Designing a nanobody against a cyanobacterial nucleotidyl transferase domain

The target is a polymerase nucleotidyl transferase domain-containing protein from Cyanobacteriota: MSHSPKSLPILQQITEKQSQIEELCQRNQVARLELFGSATSNRFSETASDVDFLVEFAINTPHGAADRFFGLKQGLSELLGYTIDLVEIQTIKNPYFLEAIAPQRLQIYGT

The starting binder is a nanobody, numbered sequentially along its chain: QVQLQESGGGLVQPGGSLRLSCAASGTIASRNTMGWYRQAPGKERELVASIFKSGNTLYAESVEGRFTISRDNVKNTLYLQMNSLKPEDTAMYYCRDNSSGSWGQGTQVTVSS

In silico complex, binder last:
Amino acid sequence: MSHSPKSLPILQQITEKQSQIEELCQRNQVARLELFGSATSNRFSETASDVDFLVEFAINTPHGAADRFFGLKQGLSELLGYTIDLVEIQTIKNPYFLEAIAPQRLQIYGT
Amino acid sequence: QVQLQESGGGLVQPGGSLRLSCAASGTIASRNTMGWYRQAPGKERELVASIFKSGNTLYAESVEGRFTISRDNVKNTLYLQMNSLKPEDTAMYYCRDNSSGSWGQGTQVTVSS
Repeated sequence: MSHSPKSLPILQQITEKQSQIEELCQRNQVARLELFGSATSNRFSETASDVDFLVEFAINTPHGAADRFFGLKQGLSELLGYTIDLVEIQTIKNPYFLEAIAPQRLQIYGT
Repeated sequence: QVQLQESGGGLVQPGGSLRLSCAASGTIASRNTMGWYRQAPGKERELVASIFKSGNTLYAESVEGRFTISRDNVKNTLYLQMNSLKPEDTAMYYCRDNSSGSWGQGTQVTVSS
């Protein structure tokens, strides 16, 4: 049986697949994508069950919102080989959540 | 797409230093990720260092503490400062715009006594 090659750091995989991530973001009308949490370390060596992303979409109308969200989530999972936890920044009401993640945010896409 | 040209390679003794430059034909300030790669004879090309738009950096374990990636958005130039060079660092070094996938042509670094 072949081994699963999940030894590469998540930041290295993001670097290698940056152009594919950007295409995925464009297709799903993403304005900004950030990695947050423990996966932002340049020494991410543990396989967590989820890799956490924070997203801002360029449009926030209800039409097509689920397709954009799940299209992005599934696309990131397929590209990176991890289970993705995706949080939409526009839905966050808790200022303590934003404060807690602030030191571990890394912009991947957007202005 | 951006065109990339590396320079600054050469022959250096173990323990020496070199600074690689990568001149870009266009603006690099908006690129989300850029990186330096190297390929030693008989080996696959490997990531050495990357820099995100935010300024955050990533290094291969074999070079951490010895190499420093940086960029100058005014000069549109990516740099790799290489200190405490070892024979194992001998390789062709390539600049990459990871956002577009574009590669430079490479510059040779040879560390030998």

All structures and effects described here are computed predictions, plausible but never checked by measurement.

1. Does S99R strengthen the predicted binding of the starting design? No, binding gets far weaker. The binder's Ser99, in CDR3, hydrogen-bonds to Glu22 on a target helix. Arginine could in principle pair with that glutamate, yet the variant finds no reliable binding position, perhaps because the long side chain has too little room. The starting design remains the current lead.

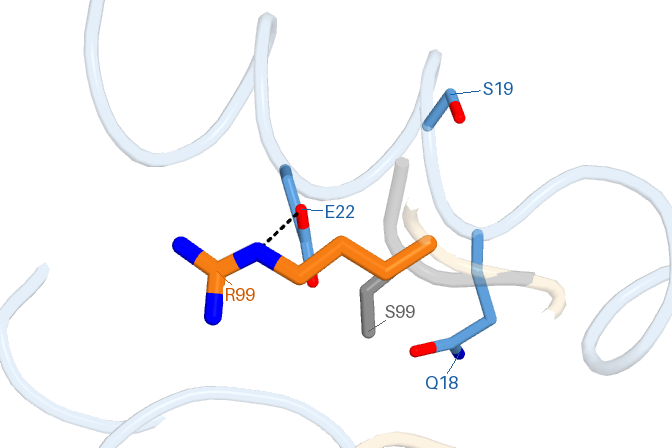
S99R near the target's Gln18, Ser19 and Glu22, with the old side chain gray, the new one orange and target residues blue. Here and below, any dashes link polar atoms that lie close in one sampled model; the text goes by what most predictions agree on, which may be fewer bonds.

2. Does the S54G/Y59E variant represent an improvement in predicted binding? Yes, an improvement, and it becomes the current lead. In the binder's CDR2, Ser54 only grazes the target's Leu106, and neither Gly54 nor either residue at 59 keeps a steady contact. The binder shifts, bringing its Lys53 against the target's Gln107 and Tyr109, while its Asn32 leaves Glu22 and Ile108. The benefit seems indirect and cannot be assigned to either swap.

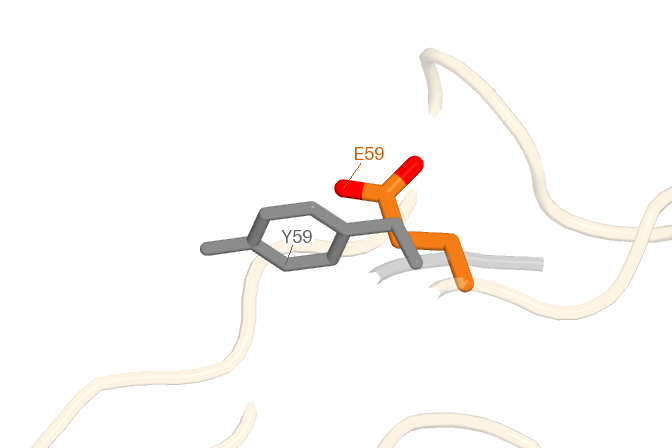
Y59E, with no target residue near enough to draw.

3. Is F52V/S100D predicted to bind better, worse or the same as the current lead? Much worse, so both swaps are dropped. The binder's Phe52, in CDR2, rests against the target's Leu11 and Leu106, linking a helix and a strand, while Ser100 in CDR3 has no lasting contact. The variant has no dependable placement. Valine may be too short to span those leucines, though the added aspartate could also contribute.

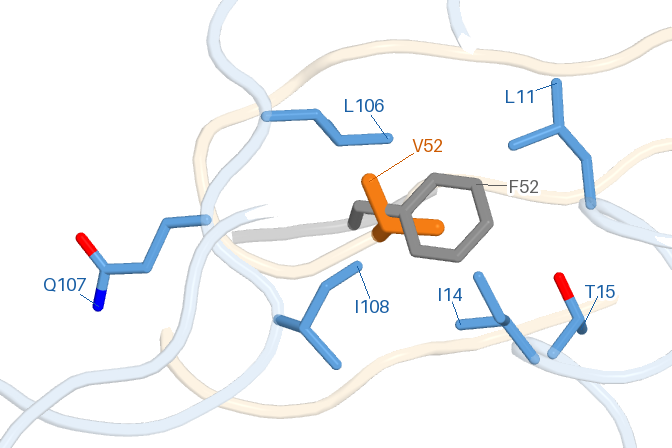
F52V among the target's Leu11, Ile14, Leu106 and Ile108.

4. Would the binder be expected to bind better or worse after N98L? Far worse, apparently. The binder's Asn98, in CDR3, touches the target's Thr15, hydrogen-bonds to its backbone and shares a backbone-to-backbone bond with Ser19. Leucine, whose side chain cannot hydrogen-bond, keeps only the touch. The binder shifts, its Thr33 loses a bond to Gln18, and its Phe52 slides from the two leucines to Thr15, Gln18 and Ile108. Asn98 stays.

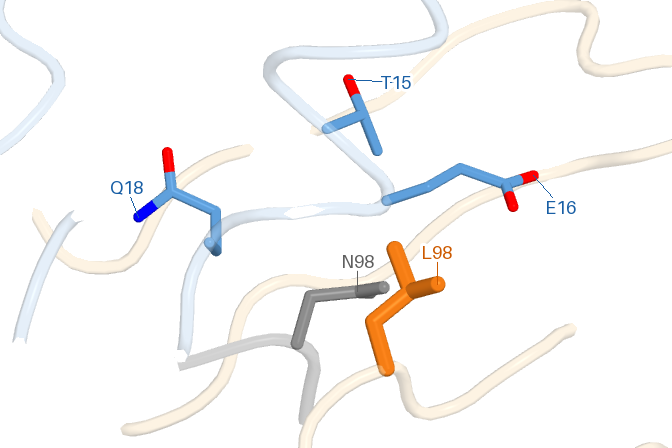
N98L beside the target's Thr15, Glu16 and Gln18.

5. Does F52Y/R96V strengthen binding in the model? No, binding gets much weaker, and the pair is discarded. One swap adds a hydroxyl to the binder ring that meets the target's Leu11 and Leu106. The other removes the salt bridge between Arg96, in the binder's CDR3, and the target's Glu16. No convincing complex forms, and this step alone cannot divide the blame.

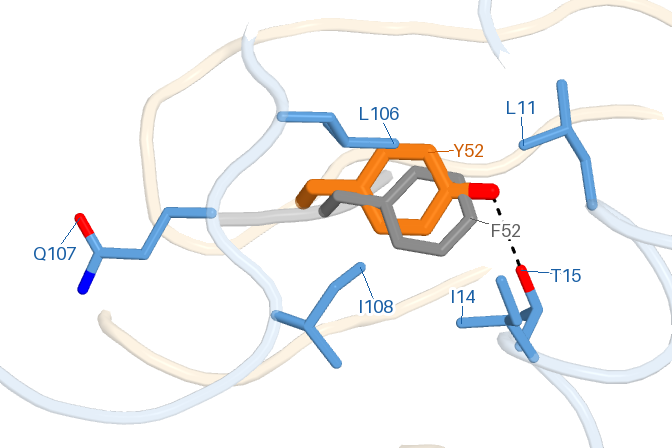
F52Y near the target's Leu11, Thr15 and Leu106.

6. Is L58F/S99N an improvement in predicted binding? No, it is about level with the current lead, which stays. In CDR2, Phe58 keeps leucine's contacts with the target's Leu11 and Gln12 and also reaches Ser7. Asn99 preserves the hydrogen bond to Glu22 and lies against that residue. Elsewhere, the binder's Phe52 gains Ile14 and its Glu64 bonds to Ser4, but Asn98 loses its backbone bond to Ser19. The extra contacts bring no net advantage.

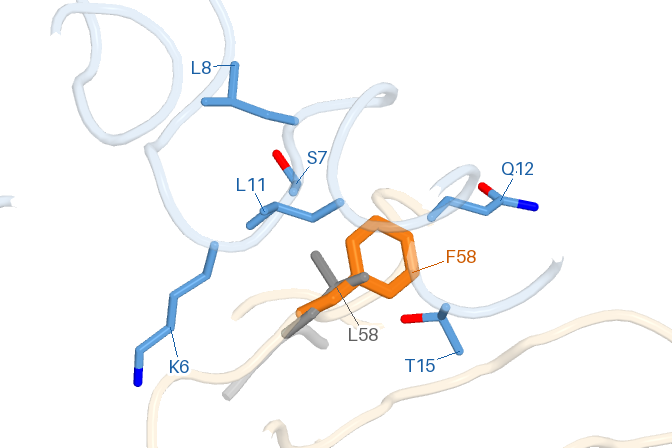
L58F beside the target's Ser7, Leu11 and Gln12.

7. Is N98H better, worse or the same for predicted binding? Worse, by a wide margin, and it is set aside. The binder's Asn98 sits against the target helix, bonded to the backbone at Thr15 and Ser19, whereas the histidine variant has no trustworthy fit. Since leucine also fares badly, this position seems to need the size and bonding geometry of a small amide, which polarity alone does not supply.

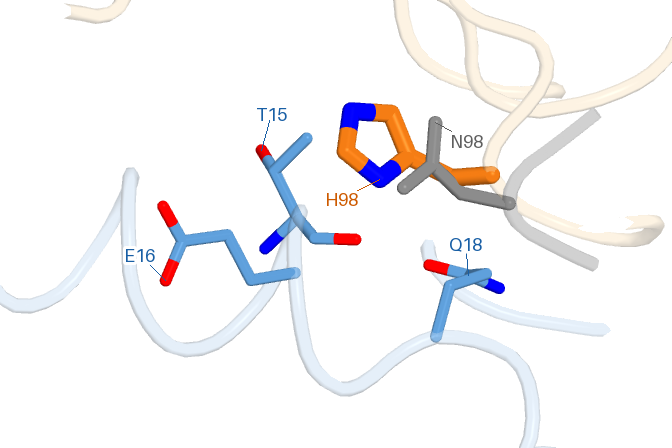
N98H next to the target's Thr15, Glu16 and Gln18.

8. Would modelled binding be better or worse after E59Y/S99Y? Much worse, so neither swap is kept. The binder's Glu59 has no steady target contact, and E59Y simply restores the starting residue. S99Y replaces the small partner of the target's Glu22 with a bulky ring, and the binder no longer docks convincingly. Crowding at 99 would fit the arginine and asparagine results, but the tyrosine there is not tested alone.

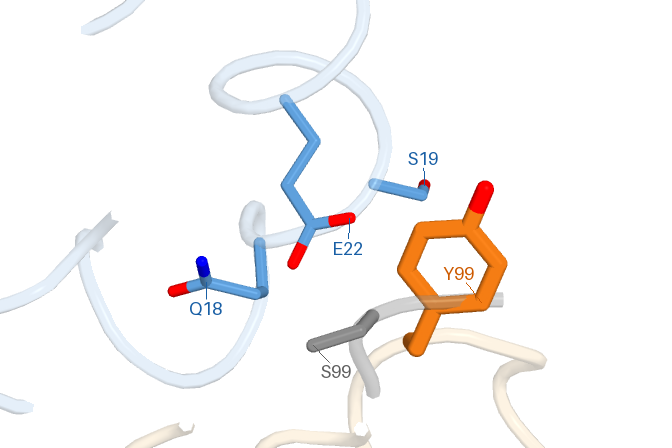
S99Y near the target's Gln18, Ser19 and Glu22.

9. Does S50T/N98R strengthen the computed binding? No, it gets far weaker, and the current lead stands. The binder's Ser50, in CDR2, touches and hydrogen-bonds to the target's Thr15, the same residue whose backbone Asn98 holds. With both replaced, the model cannot settle on a complex. Arginine at 98 might be enough to explain this, given the earlier swaps there, so the effect of threonine remains unknown.

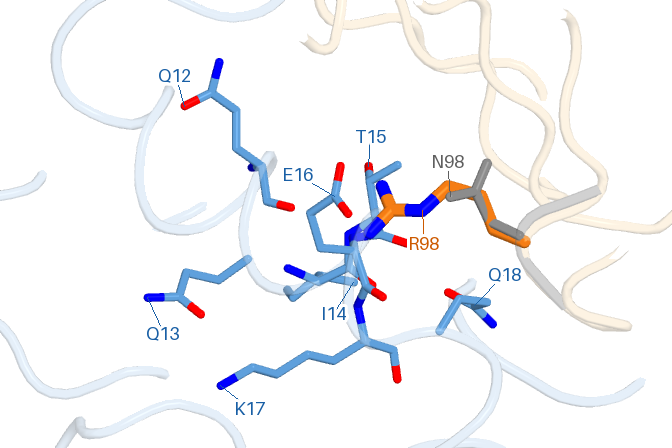
N98R, with the variant laid onto the earlier design's pose, near the target's Thr15, Glu16 and Gln18.

10. Does F52Y on its own represent an improvement in predicted binding? No, a large regression. Where the binder's Phe52 touches both Leu11 and Leu106 of the target, tyrosine keeps only Leu106 and hydrogen-bonds to Thr15. The binder's Ser50 meanwhile loses its hold on Thr15. The new hydroxyl appears to displace an existing partner at the cost of hydrophobic contact, so Phe52 stays. This swap could account for step 5 even without the lost salt bridge.

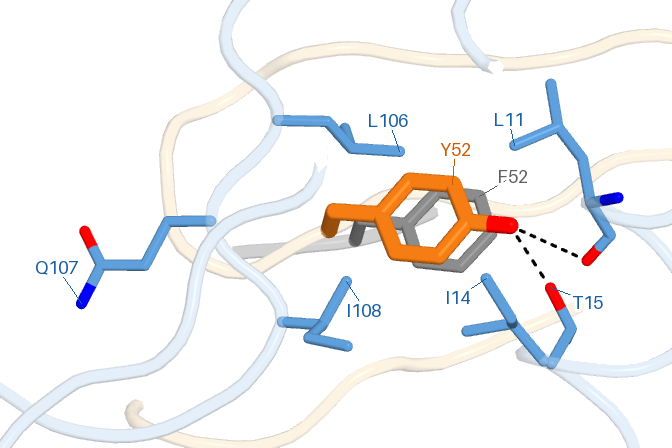
F52Y among the target's Leu11, Thr15, Leu106 and Ile108.

11. Is S50H expected to bind better, worse or the same as the current lead? Far worse, and it is not carried forward. The binder's Ser50 lies close against the target's Thr15 and hydrogen-bonds to it. With histidine, no credible binding arrangement emerges, probably because the ring needs more space than there is beside the helix.

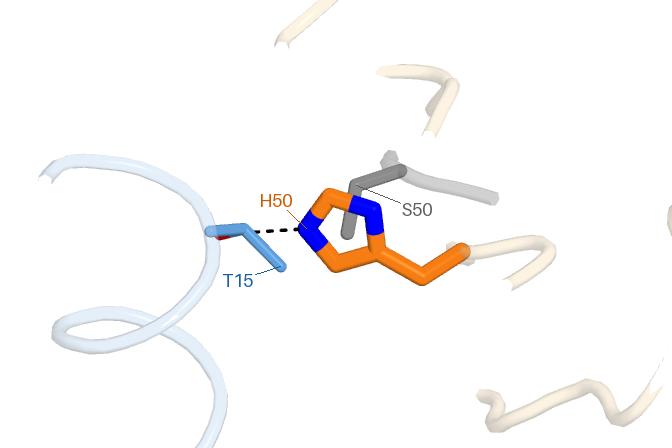
S50H beside the target's Thr15.

12. Would the binder be predicted to bind better or worse after T33N? Better, and this becomes the current lead. In CDR1, Thr33 touches the target's Thr15 and Gln18 but hydrogen-bonds only to Gln18. Asparagine bonds to both, its amide apparently well suited to bridging polar residues one helical turn apart. The binder's Asn32 also regains Glu22 and Ile108 and reaches Tyr109. These gains seem to outweigh two framework losses, as Tyr37 leaves Glu16 and Leu47 leaves Gln12.

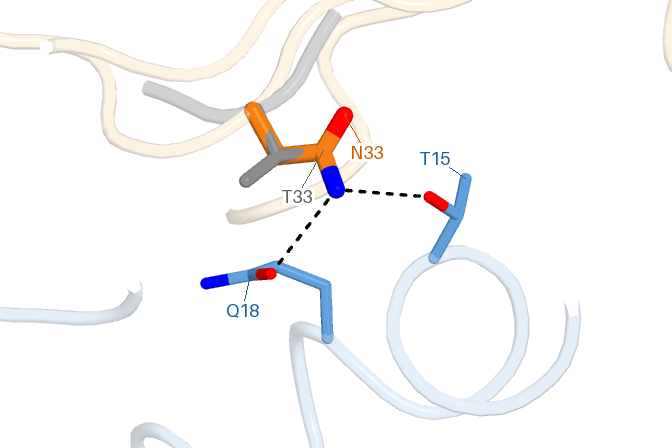
T33N with the target's Thr15 and Gln18.

13. Does M34L strengthen predicted binding? No, binding stays about the same. Position 34 belongs to the binder's CDR1, but neither methionine nor leucine makes a steady contact with the target. Exchanging similar hydrophobic side chains here probably leaves the binding surface intact. The current lead keeps Met34.

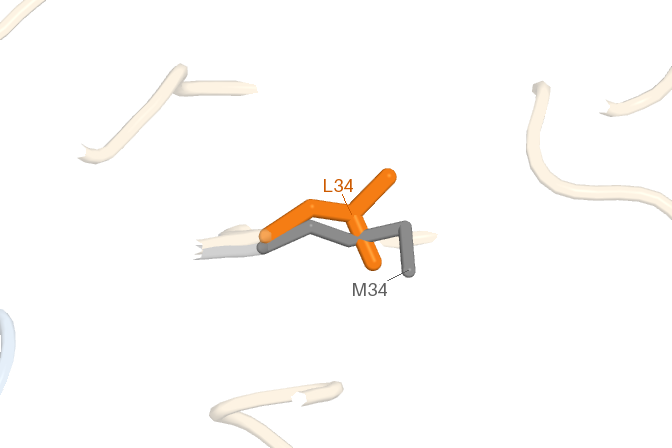
M34L, with no target residue close enough to show.

14. Is the F52S variant an improvement in modelled binding? No, a severe regression, and it is dropped. The binder's Phe52 now nestles against the target's Leu11, Leu106 and Ile108, whereas serine merely brushes Gln107. The binder's Asn33 also loses its hydrogen bonds to Thr15 and Gln18. The ring therefore seems both to cover a hydrophobic patch and to hold neighboring polar contacts in place.

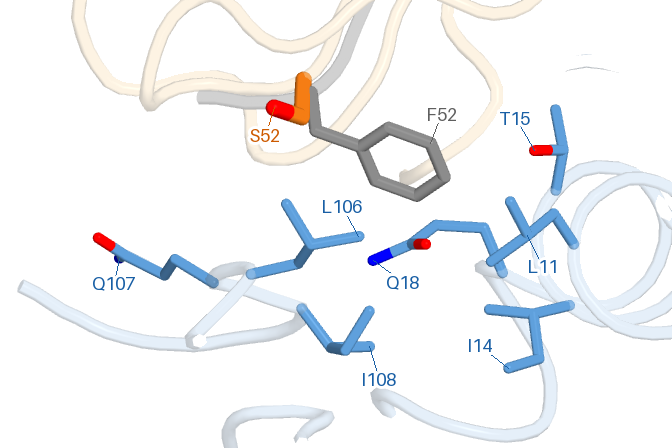
F52S near the target's Leu11, Leu106, Gln107 and Ile108.

15. Is N33Y better, worse or the same for computed binding? Much worse. The binder's Asn33 fits against the target's Thr15 and Gln18 and bonds to both, while the tyrosine variant cannot be placed with any certainty. Threonine and asparagine both fit here, which suggests that the site takes a short polar side chain and lacks room for a large ring. Asn33 stays.

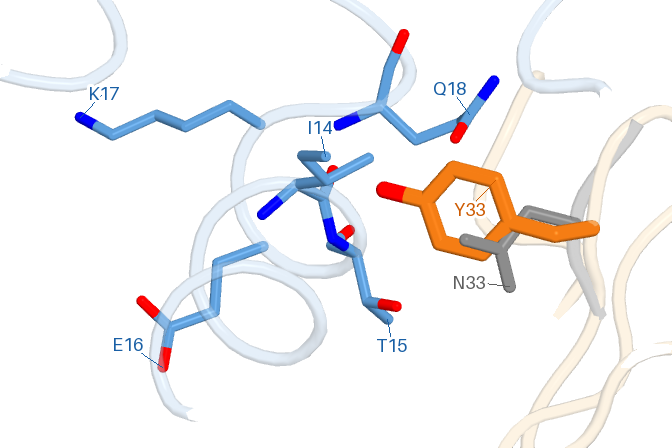
N33Y, with the variant overlaid on the earlier design's pose, near the target's Thr15 and Gln18.

16. Would predicted binding be better or worse after K53I? Better, and the variant becomes the current lead. The binder's Lys53, in CDR2, hydrogen-bonds to the backbone of the target's Gly110. Isoleucine gives up that bond and instead leans on Gln107 in the target's strand. A compact nonpolar side chain may suit this surface better than a flexible, charged one that is costly to pin down.

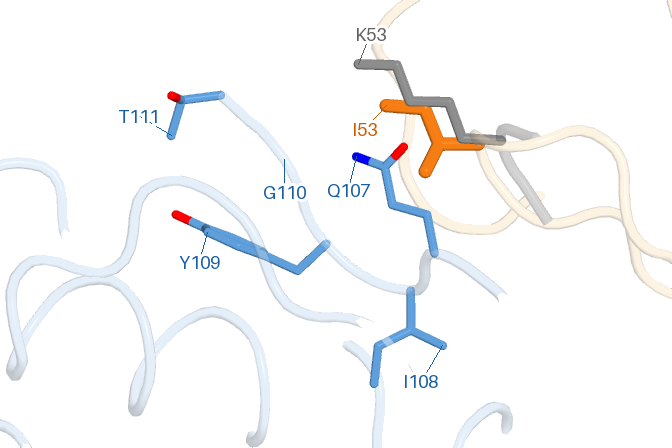
K53I beside the target's Gln107, Tyr109 and Gly110.

17. Does S50V strengthen the expected binding? No, it stays about the same, although the binder sits differently. Valine cannot make Ser50's hydrogen bond to the target's Thr15 and instead meets the target's Phe44, as do the binder's Leu47, Leu58 and Ala60. The binder's Asn32 loses Glu22 and Tyr109. New hydrophobic contacts may offset those losses, so the tie does not show that valine suits the original site. Ser50 stays.

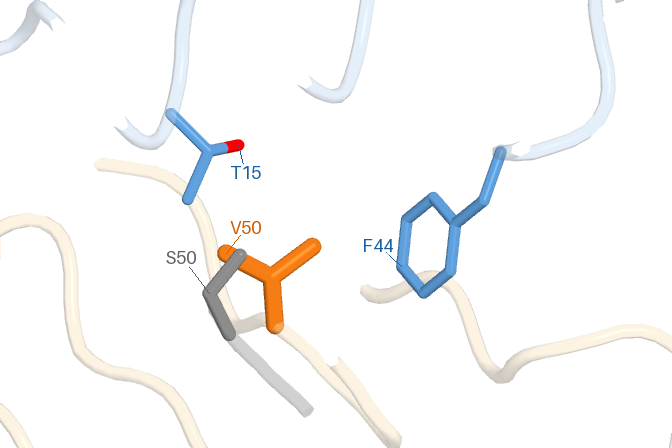
S50V with the target's Thr15 and Phe44.

The best design overall comes from step 16 and carries T33N/K53I/S54G/Y59E. It is predicted to bind far better than the start, with a confidently modelled interface: QVQLQESGGGLVQPGGSLRLSCAASGTIASRNNMGWYRQAPGKERELVASIFIGGNTLEAESVEGRFTISRDNVKNTLYLQMNSLKPEDTAMYYCRDNSSGSWGQGTQVTVSS

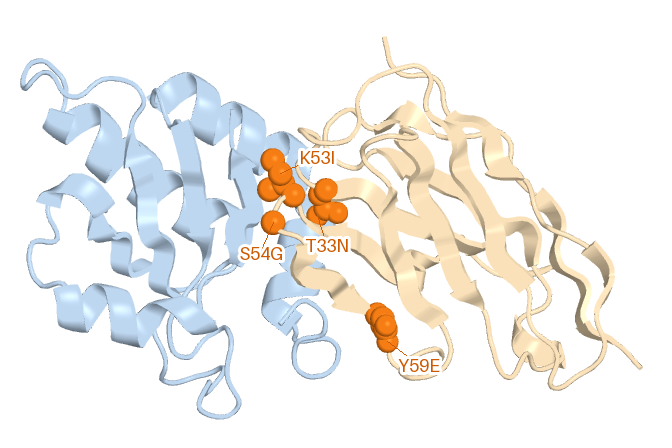
The whole final complex, with the target pale blue, the binder pale orange and side chains that differ from the start as orange spheres.

The predictions favor a binder that covers the hydrophobic patch between the target's helix and strand while hydrogen-bonding along the helix. On the binder, phenylalanine at 52 covers the target's Leu11, Ile14, Leu106 and Ile108. It is flanked by Ile53 on Gln107, Asn56 on Leu106 and Leu58 on Ser7, Leu11 and Gln12, with Gly54 and Glu59 retained as a pair without steady contacts.

Along the helix, the model prefers small polar binder residues: Asn33 for Thr15 and Gln18, Ser50 for Thr15, and Asn32 and Ser99 for Glu22. Asn98, which ends up against Gln18, outperforms every replacement tried. The predictions argue against bulky side chains at 33, 50, 98 and 99, against leucine at 98, and against shrinking the ring at 52 or adding a hydroxyl to it.